# Editing an antibody Fv against a pyridoxamine 5'-phosphate oxidase family protein

The target is a pyridoxamine 5'-phosphate oxidase family protein from Pseudonocardiaceae.

Target sequence: MYDSVGLQVLSREECLRLLGTMAVGRLVYTDQALPVVHPVVYVVDGESVVLRVPEGSSTLVARDTIVAFQIDEVAADLSRGWSVMAVGHVSEVDDEVVLARLRELPLASRGVGQRDRYLVVALEVLSGRRIP

Starting Fv, numbered sequentially along each chain: VH: QVQLVQSGAEVKKPGASVKVSCKAFGYTFLKSGIHWVRQAPGQGLEWVGWILIGGGLTNYAQKFQGRVTMTRDTSISTAYMELSRLRSDDTAVYYCARMGTKDPKSAIWGQGTMVTVSS VL: DIQMTQSPSSVSASVGDRVTIACRASESIGTKLNWYQQRPGKAPQLLIYAADDLQSGVPSRFSGSGSGTDFTLTINSLQPEDFATYYCQQYGSASVTFGGGTKLEIK

The predicted pose of the binder on its target:
């Protein structure tokens, strides 16, 4: 299936597969009535993405809201590439047993003595396009 | 008030499956881990696993790997535990619980669901 | 899995007595230990979290102590409502383990 400009429309399954191939995405949220885009390290977990953010991160204002999450890979000459966007709710994890599991995920942590916080973005709506 | 309300008692034959529901009232369901704990008659508490409601991540006790599936439906604030290939020693009361929170006052257990497995 | 060994399995005591219940973890869990009370036919209720912090509404005759692998629940001056089963529970990992329980019976 192709859209009106000739890009291949990706299935949900292919969008999930592509999400699993990247390590950094863009969290798109509202802060003080303005759109904000923040690059974040993530991992896919089932039908969600898991974010680890430091204490005091500006991305924490996205908790309990609907956000977008976007990744892409496009060749400089535009001969090939793809883009995936998700829309869904963001929740902060508050269960200490669950947090013990999340701390084991292969996400980068830079803070010595700093407590990282975990956000989960539900992949409620997925859409994607590929340059044929 | 905050509470967890579970589905009613079940009687099953060996080899069957059972699915127990746990509906949440009065709190934000998406943030929670929901734990499942069982207790055979006259026995102690045994942890089955947890599900993270917002993302569906699960972790099961090794004893139940391959036989238990935990799911949720966020639109009706309900968690589920399904146990397959039932044996007579799976006879127990099954509880859902919210446990590891930053507010200990929100530690909440459902009323329990008796599952009886008999030939 | 972190194994929890709880002792004794039962205690007979009288109103006014002091009772001590022990729980040992197979590896260090810091202070990540809860104590529960369970009355017959009821779900467990949280008494103590983080090894020594009383849950709201729990009488001061209950206390917890310990860290690492060795933990104690103490009940001073038993009351009639304290006759129940008590469980320790670790949360020092991504899984949960309960002790075997201690049934506290009236003498």
């Amino acid at each position: 299936m192709y859209d009106s400009v000739g890009l291949q429309v990706l299935s949900r399954e292919e969008c999930l597969r592509l999400l699993g191939t990247m390590a950094v995405g863009r969290l798109v949220y509202t802060d003080q009535a303005l759109p904000v885009v923040h690059p974040v390290v993530y991992v896919v977990d089932g039908e969600s993405v898991v974010l680890r953010v430091p204490e005091g991160s500006s991305t924490l204002v996205a908790r309990d809201t609907i956000v977008a999450f976007q990744i892409d890979e496009v060749a400089a000459d535009l001969s090939r590439g793809w883009s995936v966007m998700a829309v869904g709710h963001v929740s902060e994890v508050d269960d200490e047993v669950v947090l013990a599991r999340l701390r084991e995920l292969p996400l980068a942590s830079r803070g010595v003595g700093q407590r990282d916080r975990y956000l989960v973005v539900a992949l409620e709506v997925l859409s994607g396009r590929r340059i044929p | 008030q905050v509470q967890l309300v579970q589905s009613g008692a079940e009687v099953k034959k060996p080899g069957a499956s059972v699915k127990v529901s746990c509906k949440a009232f009065g709190y934000t369901f998406l943030k929670s881990g929901i734990h499942w704990v069982r207790q055979a008659p006259g026995q102690g508490l045994e942890w089955v696993g947890w599900i993270l409601i917002g993302g569906g991540l699960t972790n099961y006790a090794q004893k139940f790997q391959g036989r238990v599936t935990m799911t949720r439906d966020t639109s009706i604030s309900t968690a589920y535990m399904e146990l397959s290939r039932l044996r007579s020693d799976d006879t127990a009361v099954y509880y859902c619980a919210r446990m590891g929170t930053k507010d200990p006052k929100s530690a909440i257990w459902g009323q329990g669901t008796m599952v009886t497995v008999s030939s | 899995d972190i194994q929890m060994t709880q002792s004794p399995s039962s205690v007979s005591a009288s109103v006014g007595d002091r009772v001590t219940i022990a729980c040992r973890a197979s590896e260090s869990i810091g202070t990540k230990l809860n104590w529960y009370q369970q009355r017959p036919g009821k779900a467990p209720q949280l008494l103590i979290y983080a090894a020594d912090d009383l849950q709201s509404g729990v009488p001061s005759r209950f206390s917890g102590s310990g860290s690492g692998t060795d933990f104690t629940l103490t009940i001073n001056s038993l009351q009639p409502e304290d006759f129940a089963t008590y469980y320790c529970q670790q949360y020092g990992s991504a899984s949960v383990t309960f002790g075997g329980g201690t049934k506290l019976e009236i003498k």

All structures and binding changes here are a model's predictions for each variant, not measurements.

## Design 1: VH L30I

VH L30, in CDR-H1, only grazes target H89 and S91. With isoleucine, predicted binding is essentially unchanged. I30 rests against target A122, but the salt bridge from VH R98 to target D94 goes, perhaps offsetting the gain. The starting Fv remains the working design.

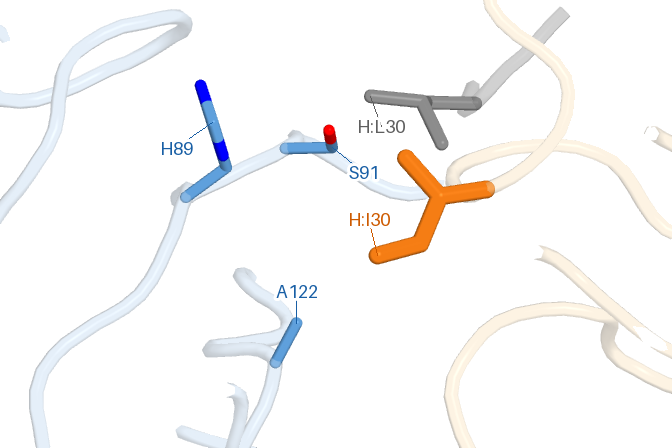
VH L30I beside target H89, S91 and A122, with the old side chain gray, the new one orange and target residues blue. Dashes in these pictures mark polar contacts in a single prediction; the description keeps to bonds found in a majority of the models.

## Design 2: VH G33W

VH G33, also in CDR-H1, brushes target D95 and V98. Tryptophan is predicted to impair binding severely. It covers target V93 through D95 and V98, and hydrogen-bonds to D95, but VH L52, T58 and R98 lose contacts. The ring probably crowds its neighbours out of place.

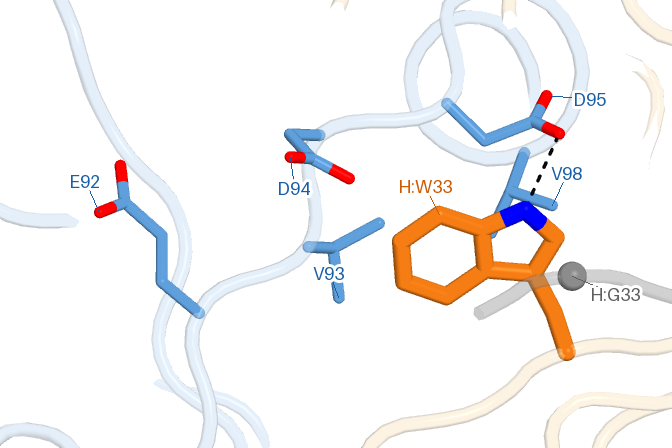
VH G33W with target V93, D94, D95 and V98.

## Design 3: VH T28N and M99L

Neither VH T28 in CDR-H1 nor M99 in CDR-H3 touches the target consistently. The modelled interface improves, and both edits enter the working design. N28 hydrogen-bonds to target D64, and VH K31 settles against target D94. VH L99 makes no lasting contact but could act through loop shape, so neither edit can take sole credit.

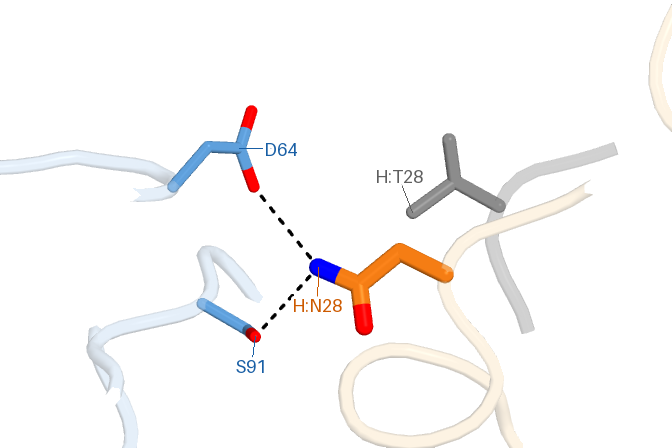
VH T28N with target D64 and S91.

## Design 4: VH K31N and G56N

VH K31 leans on target D94, while VH G56, in CDR-H2, skims target D45. Predicted binding holds level, and the edits are dropped. N31 hydrogen-bonds to target D64, N56 finds no partner, and VH G54 loses its backbone bond to target S48. It looks like an even exchange.

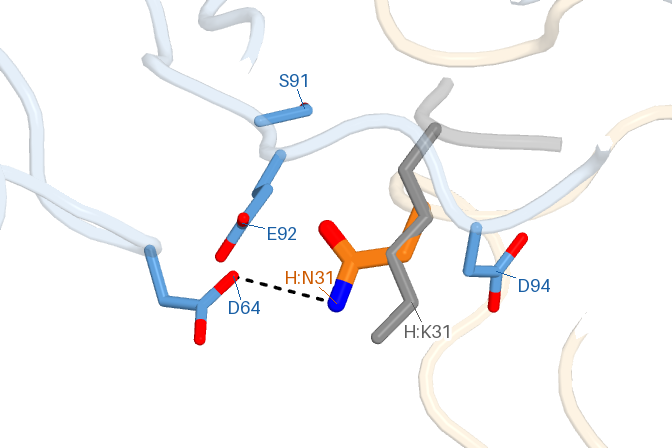
VH K31N with target D64 and D94.

## Design 5: VH G33R and VL S95F

VH G33 lightly touches target D95 and V98, as VL S95 in CDR-L3 does target V97. The modelled interface deteriorates sharply. R33 forms a salt bridge with D95, but the Fv shifts and VH H35 loses its hydrogen bond to that aspartate. F95 has no stable contact. Bulk at VH 33 is again suspect, though the edits are not separated.

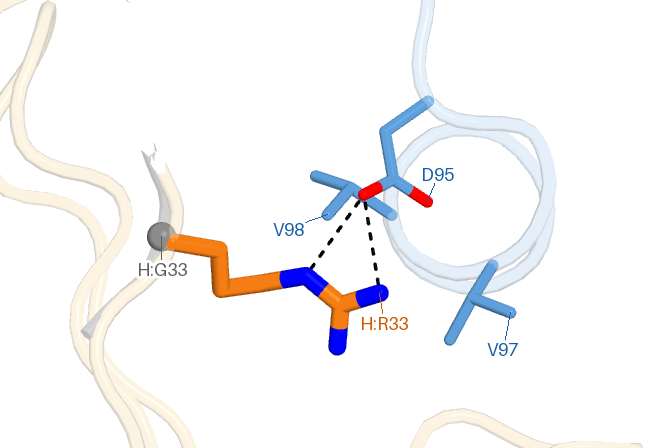
VH G33R with target D95, V97 and V98, the old binder superimposed on the new pose.

## Design 6: VH L57Y

VH L57, in CDR-H2, lies against target D45 and R101. The edit is predicted to impair binding greatly. Tyrosine keeps D45 and reaches target V43, L102 and L105, but leaves R101. The wider contact does not explain the loss; the rigid ring may simply fit less well.

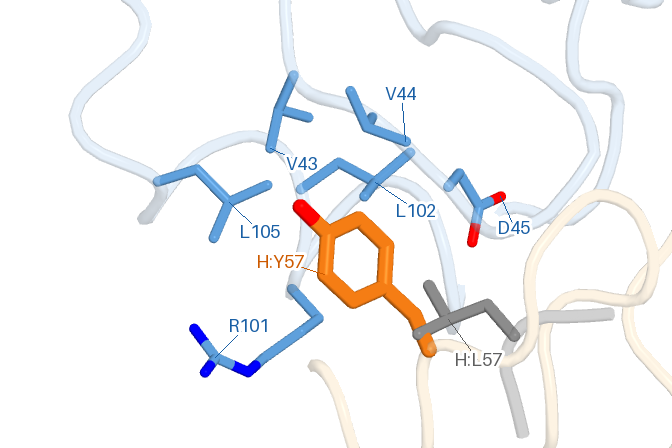
VH L57Y with target V43, D45, R101, L102 and L105.

## Design 7: VH K31L and H35Y

VH K31 contacts target D94; VH H35, in CDR-H1, hydrogen-bonds to target D95 and sits against V97. The modelled interface deteriorates badly. Y35 retains both partners, L31 merely grazes target S91, and the bonds from VH N28 and R98 to target D64 and D94 disappear. Either tyrosine's size or the loss of positive charge near these aspartates could be responsible.

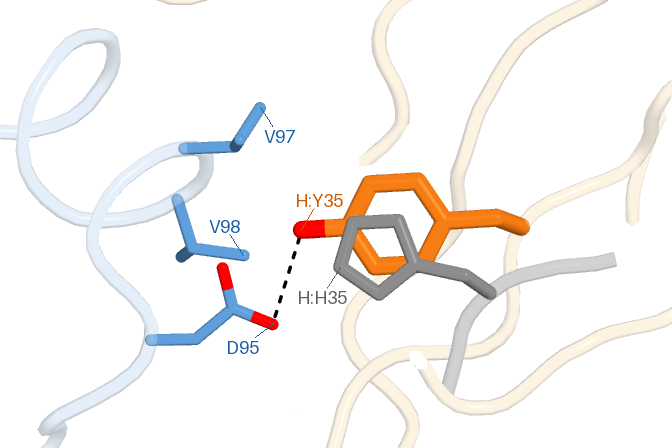
VH H35Y with target D95, V97 and V98.

## Design 8: VH N59D and K102W

VH N59, in CDR-H2, scarcely reaches target R101. VH K102, in CDR-H3, lies along target D94 and forms a salt bridge with E96. Together the edits are predicted to impair binding. D59 pairs with target R101, while W102 meets target E92, D94 and L99 and hydrogen-bonds to E96. However, the VH K102 and R98 salt bridges are gone, which may matter more on this acidic stretch.

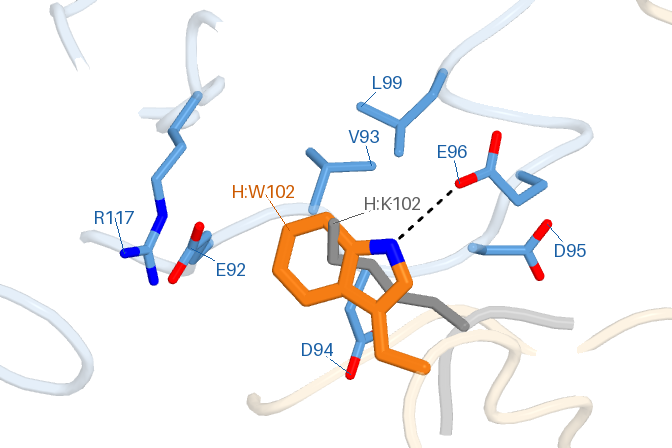
VH K102W with target E92, D94, E96 and L99.

## Design 9: VH G33V and T101R

VH G33 borders target D95 and V98, and VH T101, in CDR-H3, hydrogen-bonds to the backbone of target E96. The modelled interface is about as good as before, so the working design stands. In a shifted pose, V33 fits against D95 and V98, while the arginine has no consistent partner. VH 33 apparently accommodates a compact side chain, at least in this pairing.

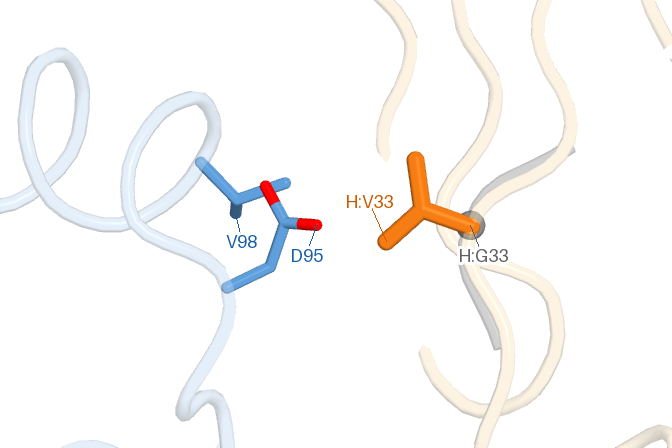
VH G33V with target D95 and V98, the old binder superimposed on the new pose.

## Design 10: VH H35G

This edit removes the imidazole that engages target D95 and V97. The modelled interface deteriorates steeply. Glycine holds neither residue and the Fv moves, with VH L99 and G100 now meeting D95. The histidine probably helps set the docking position.

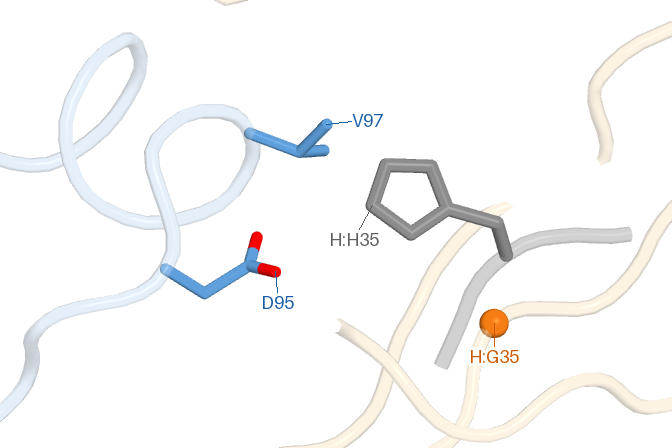
VH H35G with target D95 and V97.

## Design 11: VH G55H

VH G55, in CDR-H2, passes close to target D45 through S48. Histidine is predicted to impair binding heavily. It presses on S48, and VH K31 and R98 both let go of target D94, the lysine turning to target D64. The loop may need glycine's small size or backbone freedom here.

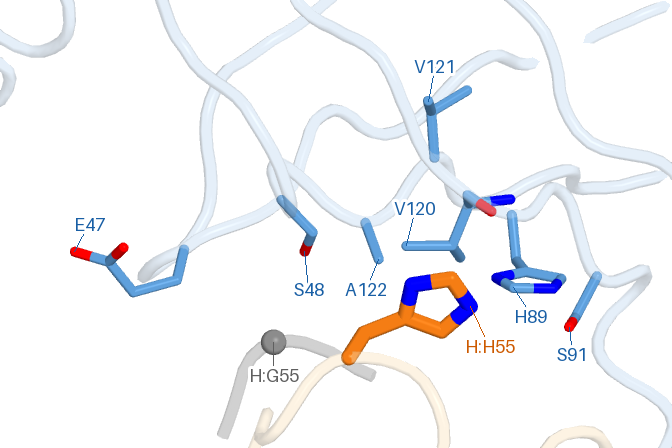
VH G55H with target E47, S48 and V120.

## Design 12: VH W50E and VL V96L

VH W50, in CDR-H2, covers target V98 and R101, while VL V96, in CDR-L3, meets target V97 on the same helix. The modelled interface deteriorates greatly. E50 still touches V98 and L96 keeps V97, but the pose changes and VH H35 loses its bond to target D95. The glutamate lies near that aspartate, so repulsion probably compounds the loss of the ring.

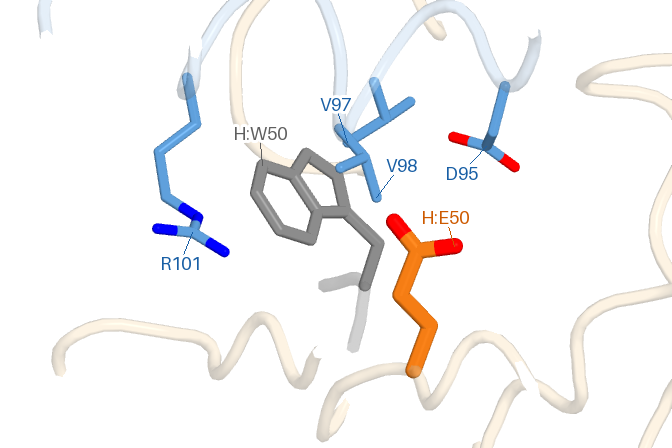
VH W50E with target D95, V97, V98 and R101.

## Design 13: VH K102H and VL A94T

VH K102 engages target D94 and E96, and VL A94, in CDR-L3, nestles against target A100 and R101. The pair is predicted to impair binding. T94 keeps alanine's partners, whereas H102 leaves D94 and replaces the E96 salt bridge with a hydrogen bond. Lost charge is a plausible cause, as in design 8, although threonine's bulk may contribute.

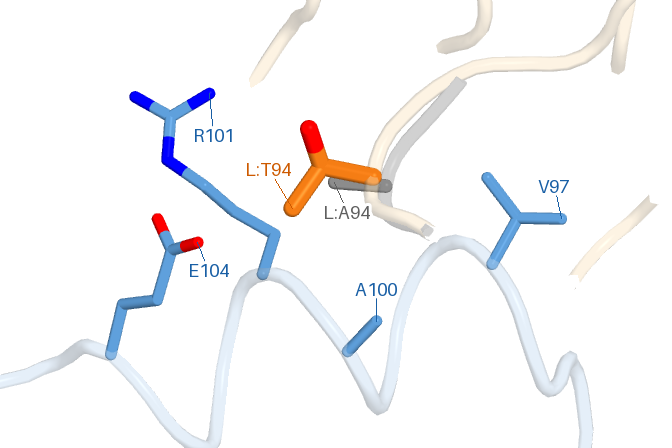
VL A94T with target A100 and R101.

## Design 14: VH W50L and G56K

VH W50 rests on target V98 and R101; VH G56 hardly contacts target D45. These edits are predicted to impair binding severely. L50 reaches only target V97, while K56 lies against target D45 and G46, with a backbone hydrogen bond to D45. Design 12 also suggests that the tryptophan matters, but neither design isolates it.

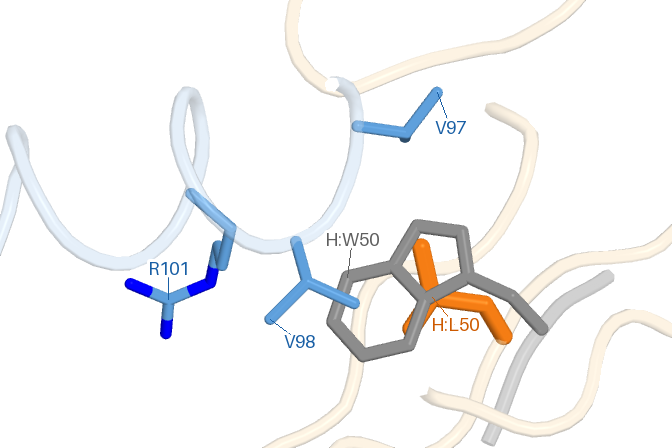
VH W50L with target V97, V98 and R101.

## Design 15: VH G54N

VH G54, in CDR-H2, makes a backbone hydrogen bond to target S48. Asparagine is predicted to improve binding and joins the working design. It hydrogen-bonds to target S91 and the backbones of H89 and V120, and lies against H89 and S91. An amide both donates and accepts hydrogen bonds, which likely suits these strands. VH K31 now pairs with target D64, while the VH N28 and R98 bonds lapse.

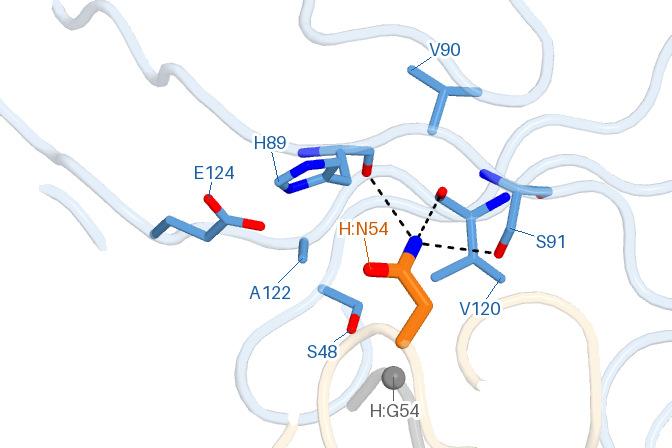
VH G54N with target S48, H89, S91 and V120.

## Design 16: VH L57I and T101S

VH L57 contacts target D45 and R101, and VH T101 now just brushes target D94 and D95. Predicted binding barely changes, and neither edit is kept. I57 trades R101 for target S48, and S101 remains peripheral. Both substitutions seem conservative enough to be absorbed.

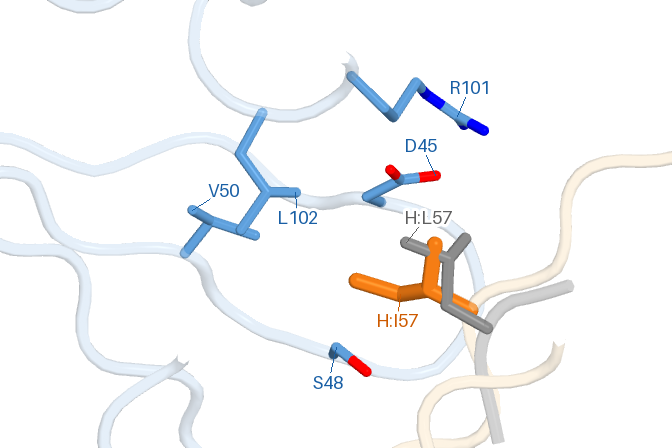
VH L57I with target D45, S48 and R101.

## What this target wants

The best Fv is design 15, carrying VH T28N, G54N and M99L. Its interface is confidently modelled, and predicted binding is greatly improved over the start.

Final sequences: VH: QVQLVQSGAEVKKPGASVKVSCKAFGYNFLKSGIHWVRQAPGQGLEWVGWILINGGLTNYAQKFQGRVTMTRDTSISTAYMELSRLRSDDTAVYYCARLGTKDPKSAIWGQGTMVTVSS VL: DIQMTQSPSSVSASVGDRVTIACRASESIGTKLNWYQQRPGKAPQLLIYAADDLQSGVPSRFSGSGSGTDFTLTINSLQPEDFATYYCQQYGSASVTFGGGTKLEIK

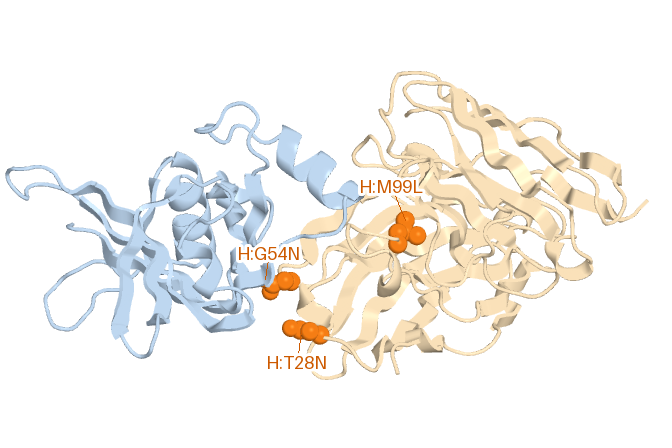
The final complex, with the target pale blue, the binder pale orange and side chains changed from the start as orange spheres.

The predictions favor a grip on target D95 and the helix that follows it: histidine at VH 35, tryptophan at VH 50, and nonpolar packing from VL Y91, A94 and V96. On the neighbouring strands, they favor asparagine at VH 54, flanked by leucine at VH 52 and leucine or isoleucine at VH 57. Lysines suit the acidic surface, with VH K31 pairing with target D64 and VL K32 with target E96. VH K102 also seems worth keeping, though its salt bridge does not persist in the final model.

The predictions argue against large residues at VH 33, histidine in place of VH G55, tyrosine at VH 57 and, less certainly, negative charge near target D95. New contacts often fail to help the modelled interface when established ones are displaced.